The target, a PemK/MazF family toxin of a type II toxin-antitoxin system from Actinomycetota: MIAGLGHGQVWWADMDKVRPVVVLTRSGIAERLSRVVIAPVTGVVRDIPTEIPIGTEAGVADGSVVNVDNVQLVPVDRLLGRAGTIPEERWTEVCAAVAHMMGCSRAVPTLAEGSSPMR

The starting design, a minibinder of 90 residues: SELENMFLDYLKLQAMVLAHPAQKLADKVEASGLGKEEKRRLKKEIFSGAIRSLQDSLEEFKRLIPGMDEEIVRKMEGYISKVKALRDAI

This is the structural model for those sequences.
Amino acid sequence: MIAGLGHGQVWWADMDKVRPVVVLTRSGIAERLSRVVIAPVTGVVRDIPTEIPIGTEAGVADGSVVNVDNVQLVPVDRLLGRAGTIPEERWTEVCAAVAHMMGCSRAVPTLAEGSSPMR
Amino acid sequence: SELENMFLDYLKLQAMVLAHPAQKLADKVEASGLGKEEKRRLKKEIFSGAIRSLQDSLEEFKRLIPGMDEEIVRKMEGYISKVKALRDAI
Repeated sequence: MIAGLGHGQVWWADMDKVRPVVVLTRSGIAERLSRVVIAPVTGVVRDIPTEIPIGTEAGVADGSVVNVDNVQLVPVDRLLGRAGTIPEERWTEVCAAVAHMMGCSRAVPTLAEGSSPMR
Repeated sequence: SELENMFLDYLKLQAMVLAHPAQKLADKVEASGLGKEEKRRLKKEIFSGAIRSLQDSLEEFKRLIPGMDEEIVRKMEGYISKVKALRDAI
């Protein structure tokens, strides 16, 4: 368990290699859980709507993107160390990308409606 | 309670997060050169993995909140059932 773990935090994570990830699991419950939902951060940009540009303001290299198309549920012991935080004013961009990725046609439609405000 | 509702919202998020990559992988299987029955078996197996993961989460949440409201538990089970329906439609 990681005390104070919450959404918007950027962590170095032990994936198939060490890479940054953004925690999506809500503050208030994330610190209690054995597994959390994350989106990986990558320098390989495809310029697609599910990628959110981030950089040193979030604790990662400029030119990085949050890859919302590749969200995963991972054990918390994969989180190695804090890298930074997505600025609060930009969190709605991440929420909108998740909602966009989860469109109604392939996922359970009622699941998308309650997860994020739209800009 | 508010905490129980937060876990419910989180189970709902997990269902979406697991179903999306499962559907993408199932689409790759469908596009492969595999035989019809092997495609069907693999697609069902992918969704079965997602369902087991959701069931594990539900059991963890019930341990974290002993005596969780049965209506909240039924709603969580409802989200898992929606993923089961995606599998069963295969």

At the outset, binder helix 1 runs across a site that includes the target's hydrophobic I29, L33, V37, L73, M102 and L111, along with polar T25 and D69. Helix 2 meets the target at L33, S34 and R35. All structures and effects described here come from computation, not from experiment. Each trial makes one or more replacements in the parent, meaning the best design so far.

## Trial 1: Position 27

Is binding impaired by D27S? No, it is predicted to be preserved. Neither the aspartate nor the serine holds a steady contact with the target from this helix 1 position, so removing the charge appears to cost little in this design. The parent stays as it is.

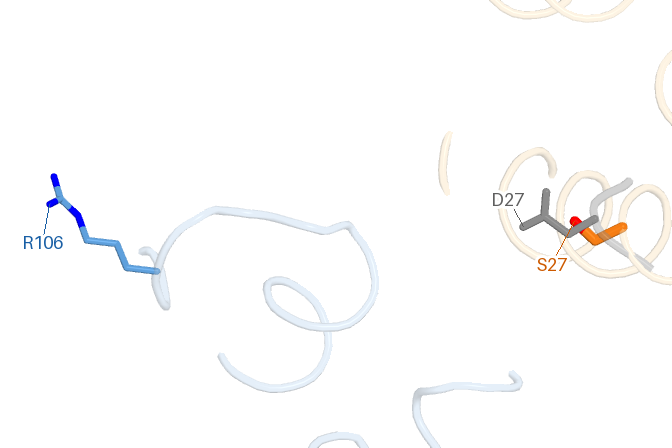
D27S near target R106, with the old side chain in gray, the new one in orange and the target in blue. These views use one predicted model apiece and draw its polar contacts as dashes; the text counts only contacts that most of the models share.

## Trial 2: Positions 3 and 13

Would L3V/L13N make the binder better? Probably not; it looks far worse and is dropped. In the parent's helix 1, L3 rests against target R32 and L13 grazes target V37. The variant cannot be placed reliably on the target, so its contacts are unknown. Valine is shorter and less suited to a helix, while asparagine brings a polar group toward a hydrophobic surface, and either could be responsible.

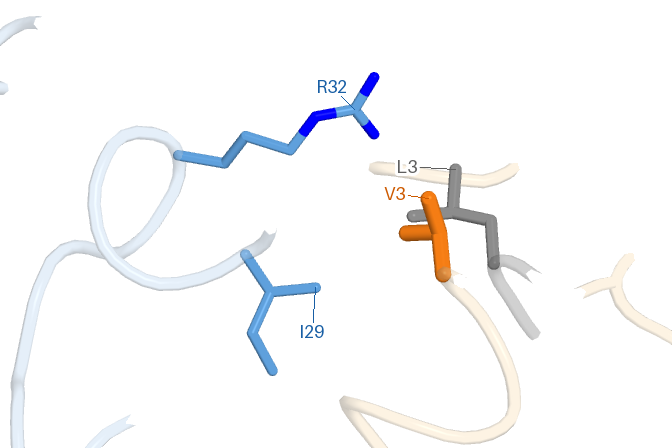
L3V with target I29 and R32, the variant overlaid on the parent's pose.

## Trial 3: Positions 16 and 18

Is it true that M16L/L18W would leave binding unaffected? No, predicted binding drops, and the parent is kept. On helix 1, M16 lies against target M102, L111 and A112, and L18 against target L73. No dependable binding arrangement emerges for the variant. Both replacements are hydrophobic, which suggests a problem of shape: branched leucine may not fit where flexible methionine does, or tryptophan may be too large.

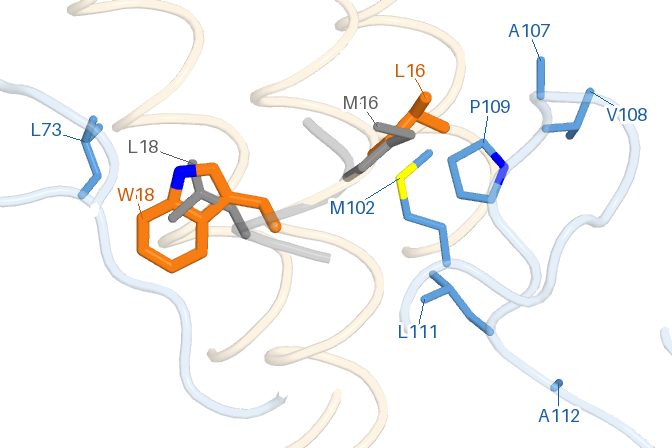
M16L/L18W among target residues including L73, M102, L111 and A112.

## Trial 4: Position 83

Is the V83A variant worse at binding than the parent? No, it is predicted to be better, and it becomes the new parent. This helix 3 position has no steady target contact before or after. Elsewhere, binder K24 gains a hydrogen bond to target N70 and binder E60 settles against target L33, while binder V17 loses touch with target V37. The smaller side chain may let the helices adjust, but no direct contact explains the gain.

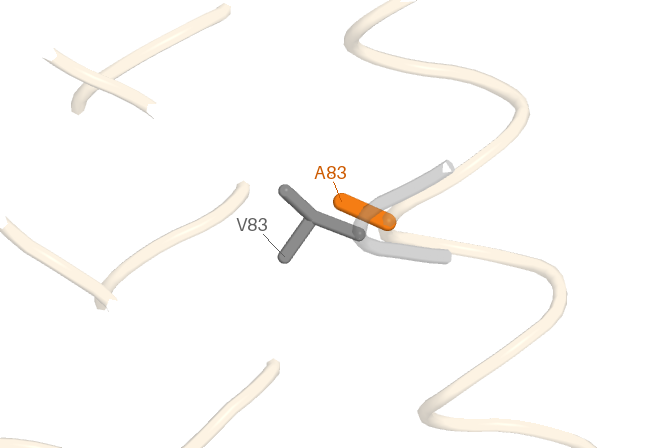
V83A, with the earlier binder overlaid on the new pose and no target residue near enough to draw.

## Trial 5: Position 21

Would ordering P21R give me a better binder than I have now? Yes, a better one is predicted, and R21 is carried forward. The proline only brushes target V71, whereas the arginine lies against target Q72. The binder shifts on the target, and its V17 also gains contact with Q72. Proline constrains the backbone and has little reach, so both a freer helix 1 and a longer side chain may contribute.

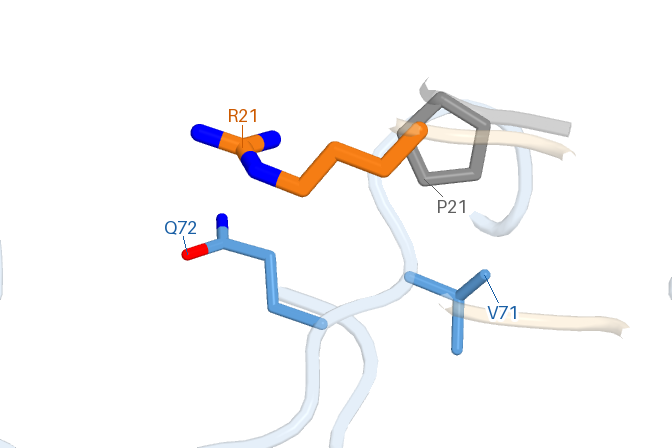
P21R beside target V71 and Q72.

## Trial 6: Positions 10 and 11

Is binding impaired by Y10F/L11M? Yes, it is predicted to be severely impaired, so the parent stands. On helix 1, Y10 nestles among target T25, I29, L33 and V37, with hydrogen bonds to T25 and the backbone of R35. Binder L11 has no steady partner on the target. The variant's placement is uncertain. Phenylalanine keeps the ring but lacks the hydroxyl, making lost hydrogen bonding a plausible cause, although L11M is not tested separately.

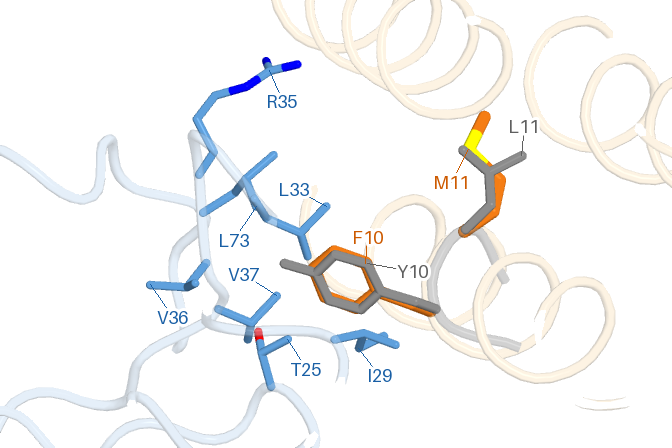
Y10F/L11M with target residues including T25, I29, L33, R35 and V37.

## Trial 7: Positions 9 and 61

Would D9G/F61Y make the binder better? Probably not; it looks much worse and is set aside. In the parent, D9 on helix 1 touches target P109, and F61 on helix 2 leans on target L33. The variant yields no trustworthy complex. Glycine may loosen the helix, or the added tyrosine hydroxyl may sit badly in a hydrophobic contact.

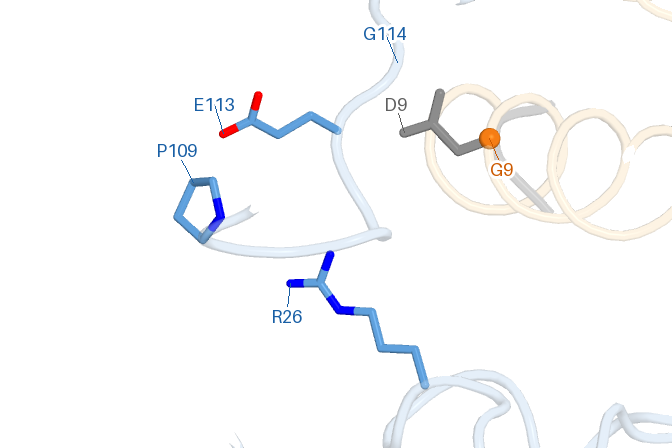
D9G with target R26, P109, E113 and G114.

## Trial 8: Positions 13 and 57

Is it true that L13Y/S57E would leave binding unaffected? No, binding is expected to fall sharply, and neither replacement is kept. Binder L13 sits against target V37, while S57 on helix 2 forms a hydrogen bond with target R35. Where the variant would sit is unclear. Both new side chains are larger, so crowding may outweigh any attraction between the glutamate and R35.

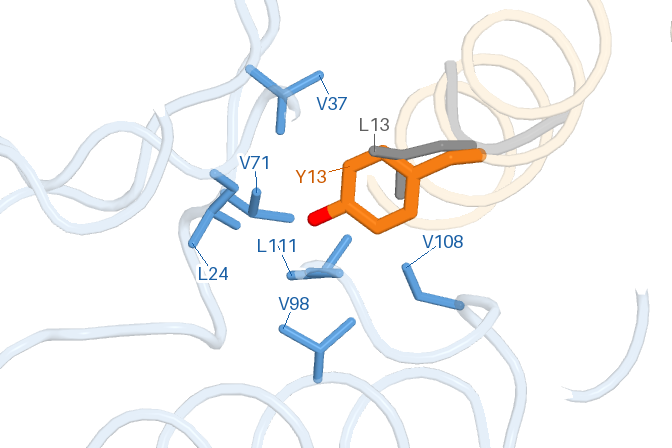
L13Y overlaid on the parent's pose, with target residues including L24, V37 and V71.

## Trial 9: Positions 56 and 57

Is the D56N/S57D variant worse at binding than the parent? Yes, it is computed to be far worse and is discarded. Both helix 2 positions lie by target R35, which D56 skims and S57 holds by a hydrogen bond. The new contacts cannot be assigned with confidence. An acid at 57 again accompanies a large loss, hinting that a small neutral residue suits this spot despite the nearby arginine, though each trial includes another replacement.

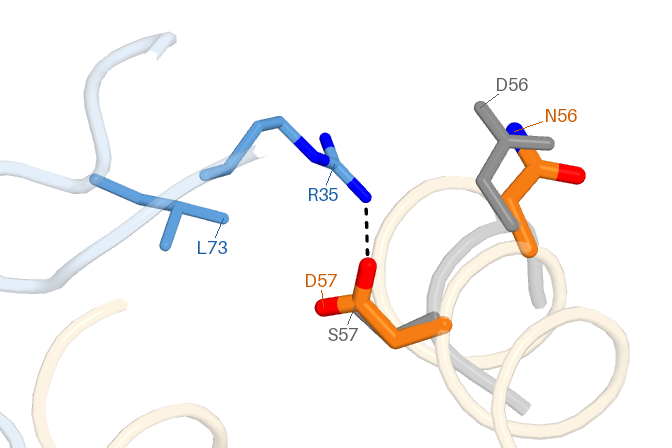
D56N/S57D with target R35 and L73.

## Trial 10: Position 82

Would ordering K82E give me a better binder than I have now? Yes, by prediction, and it becomes the parent. K82 on helix 3 makes no lasting target contact, but E82 rests against target L111. Meanwhile, the hydrogen bond to target N70 passes from binder K24 to R21. No new salt bridge appears, so the benefit may come from the added packing or from an indirect effect of reversing the charge.

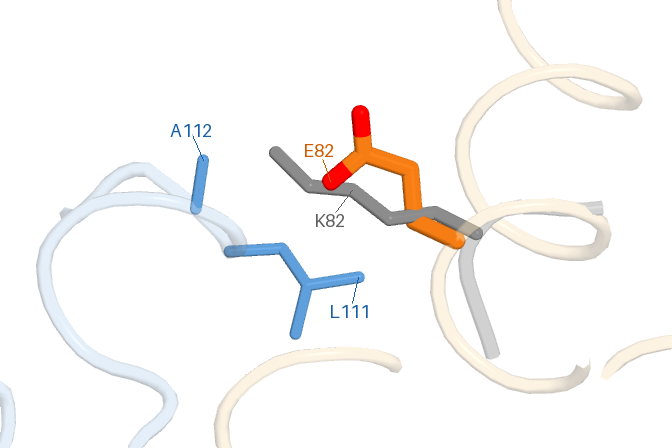
K82E beside target L111 and A112.

## Trial 11: Position 6

Is binding impaired by M6E? No, modelled binding is about the same, and the parent keeps M6. The methionine on helix 1 contacts target R26 and I29, while the glutamate retains only I29. Binder K24 also regains its hydrogen bond to target N70. The carbon stem of glutamate may supply enough of the packing to make this a roughly even trade.

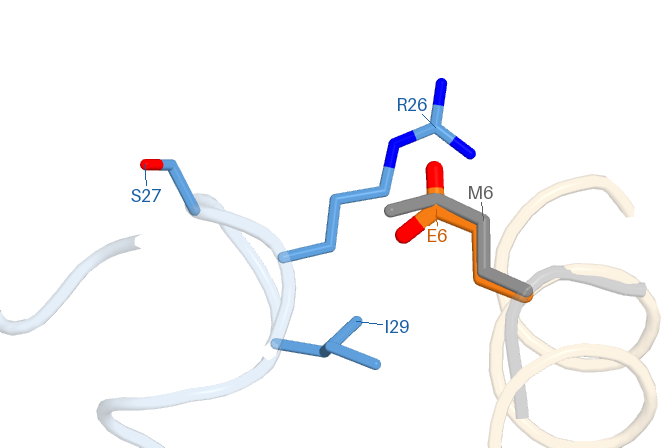
M6E with target R26, S27 and I29.

## Trial 12: Position 16

Would M16K make the binder better? Probably not; it looks far worse, and M16 stays. The methionine is tucked against target M102 and L111, and with lysine there is no convincing fit to the target. Both side chains are long and unbranched, so the likely cost is placing a charge against a hydrophobic patch. Together with trial 3, this suggests that the position needs a nonpolar residue and perhaps a particular shape.

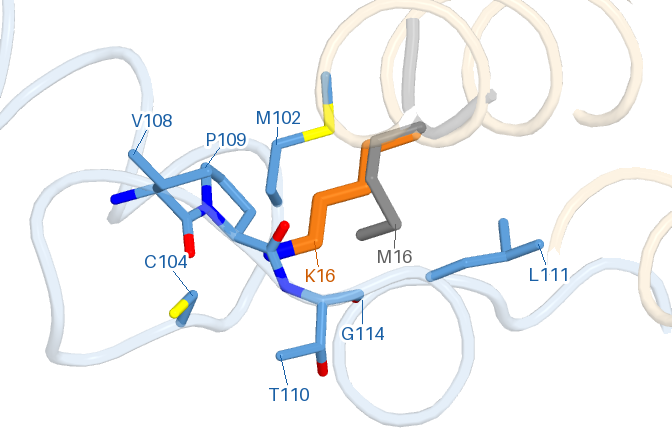
M16K overlaid on the parent's pose, with target residues including M102, V108 and L111.

## Trial 13: Position 14

Is it true that Q14G would leave binding unaffected? No, predicted binding drops steeply, and the parent is retained. Q14 lies against target L73 from the middle of helix 1, whereas the glycine variant has no well-defined position on the target. Glycine removes the side chain and tends to destabilize helices, and either effect could explain the loss.

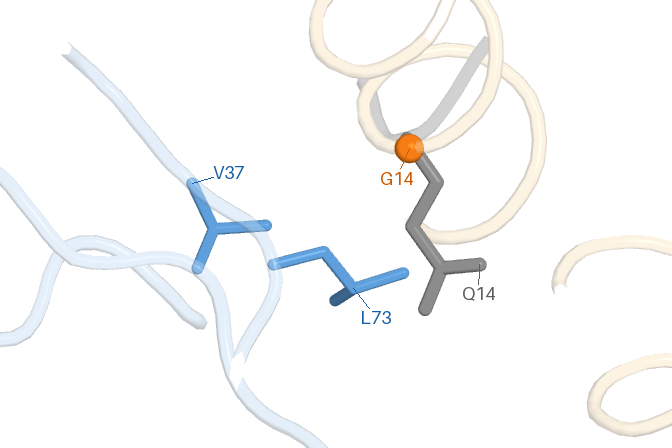
Q14G with target V37 and L73.

## Trial 14: Positions 9 and 86

Is the D9W/L86N variant worse at binding than the parent? Yes, it is predicted to be much worse and is not adopted. Binder D9 lightly touches target R26, while W9 lies against target P117. Position 86 on helix 3 has no steady target contact in either form. Binder Y10 also loses its hydrogen bond to the backbone of target V37. The tryptophan may disturb its neighbor, or the asparagine may weaken packing between the binder's helices, but the contacts do not settle which.

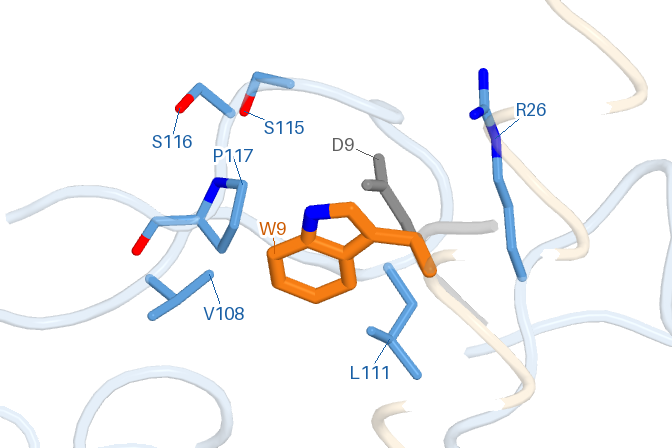
D9W with target residues including R26, S115 and P117.

## Trial 15: Position 7

Would ordering F7W give me a better binder than I have now? No, a worse one is expected, so F7 remains. The phenylalanine on helix 1 touches target I29, and the tryptophan reaches both I29 and L33. However, binder Y10 loses its hydrogen bonds to the backbone of target R35 and V37. The larger ring seems to gain its extra contact at the expense of the fit nearby.

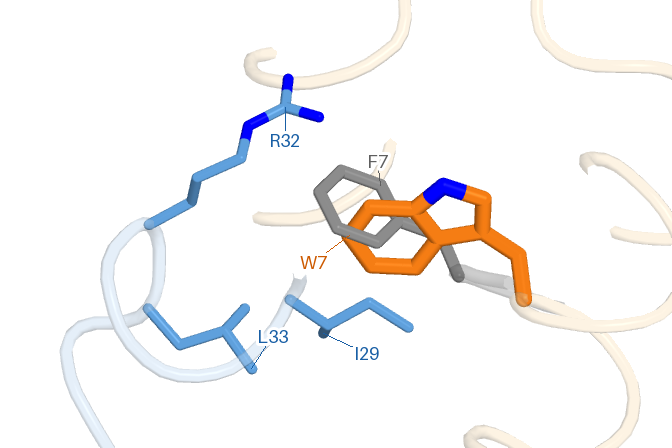
F7W with target I29, R32 and L33.

## Trial 16: Positions 10 and 53

Is binding impaired by Y10E/S53A? Not at all; it is predicted to be greatly enhanced, and both replacements enter the parent. Like the tyrosine, E10 forms a hydrogen bond with target T25 and lies against T25, I29 and L33, but it gives up the contacts with V37 and the R35 backbone. On helix 2, A53 keeps the backbone hydrogen bond to target R35 and loses the one made by the serine side chain.

Elsewhere, binder M6 now meets target G28, binder Q23 meets target A107, and binder D27 forms a salt bridge with target R106. Less bulk at 10 and 53 may allow helix 1 to engage more of its length, although neither replacement can be credited alone.

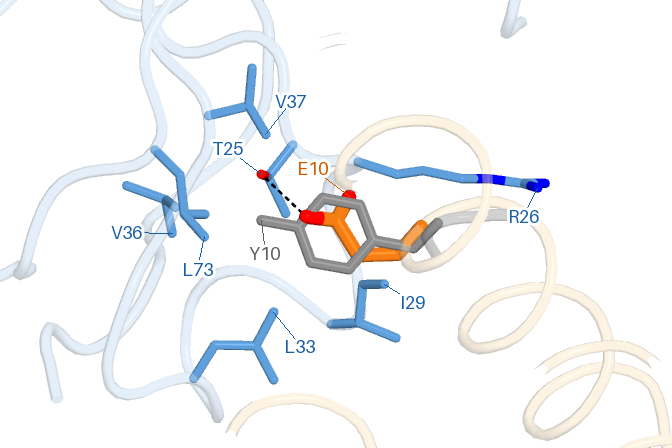
Y10E with target residues including T25, R26, I29, L33 and V37.

## Trial 17: Position 26

Would A26S make the binder better? Probably not; it looks unchanged, and the parent stays. Neither residue makes steady contact with the target from this helix 1 position, which may be why the hydroxyl is tolerated. Binder A19 picks up a contact with target V108, without a clear benefit.

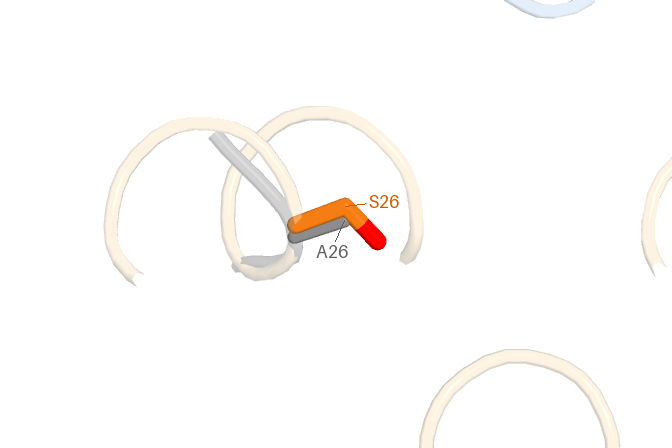
A26S, with no target residue close enough to show.

## Trial 18: Positions 10 and 20

Is it true that E10W/H20Q would leave binding unaffected? No, computed binding falls a long way, and the pair is rejected. In the parent, E10 forms a hydrogen bond with target T25 and contacts I29 and L33. Binder H20 forms hydrogen bonds with the side chain and backbone of target D69 and rests on target M101. The variant gives no reliable picture of the interface. Tryptophan may crowd the site and lose the bond to T25, or glutamine may fail to reproduce the histidine's contacts.

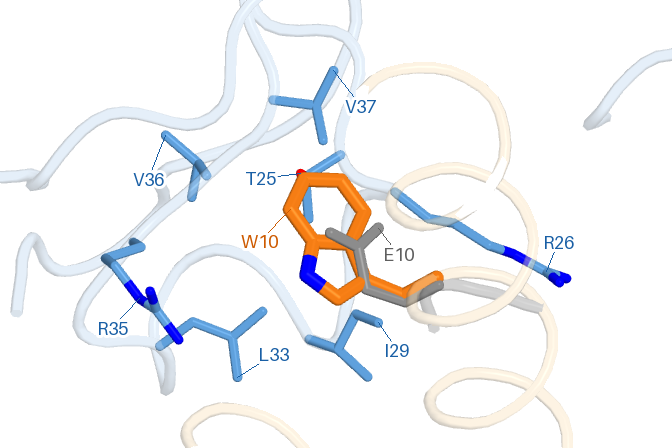
E10W overlaid on the parent's pose, with target residues including T25, I29, L33 and V37.

## The best design and what the target favors

The best design comes from trial 16. It carries Y10E/P21R/S53A/K82E/V83A and is predicted to bind far better than the starting design.

Its sequence: SELENMFLDELKLQAMVLAHRAQKLADKVEASGLGKEEKRRLKKEIFSGAIRALQDSLEEFKRLIPGMDEEIVRKMEGYISEAKALRDAI

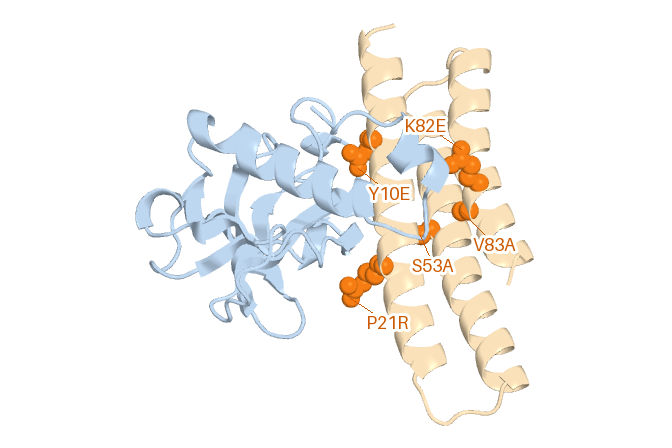
The whole final complex, with the target in pale blue, the binder in pale orange and the side chains that differ from the start as orange spheres.

What does this target want from a binder? The predictions favor an interface carried mainly by helix 1, with closely fitted hydrophobic side chains: F7 against target I29 and L33, L13 against target V37, and M16 against target M102 and L111. Binder Q14, V17, L18 and R21 cover the target stretch from V71 to L73. At position 10, they favor a side chain that can form a hydrogen bond with target T25 while lying along I29 and L33. An aromatic ring is not required, since glutamate, paired with A53, does best.

Polar contacts complete the modelled interface. Binder H20 and K24 engage target D69, and binder D9 and D27 pair with target R26 and R106, respectively. From helix 2, S57 and the backbone of A53 hold target R35, E60 bonds to target S34, and F61 adds packing against target L33. On helix 3, E82 and A83 are favored even though neither has a steady target contact in the final model.

The predictions argue against lysine at 16, glycine at 14 and tryptophan at 7. Less firmly, because the evidence comes from paired replacements, they also disfavor an acid at 57, phenylalanine or tryptophan at 10, and polar or bulkier residues at 13. Binder positions 6, 26 and 27 tolerate the replacements tried, although D27S is tested before the salt bridge to target R106 appears.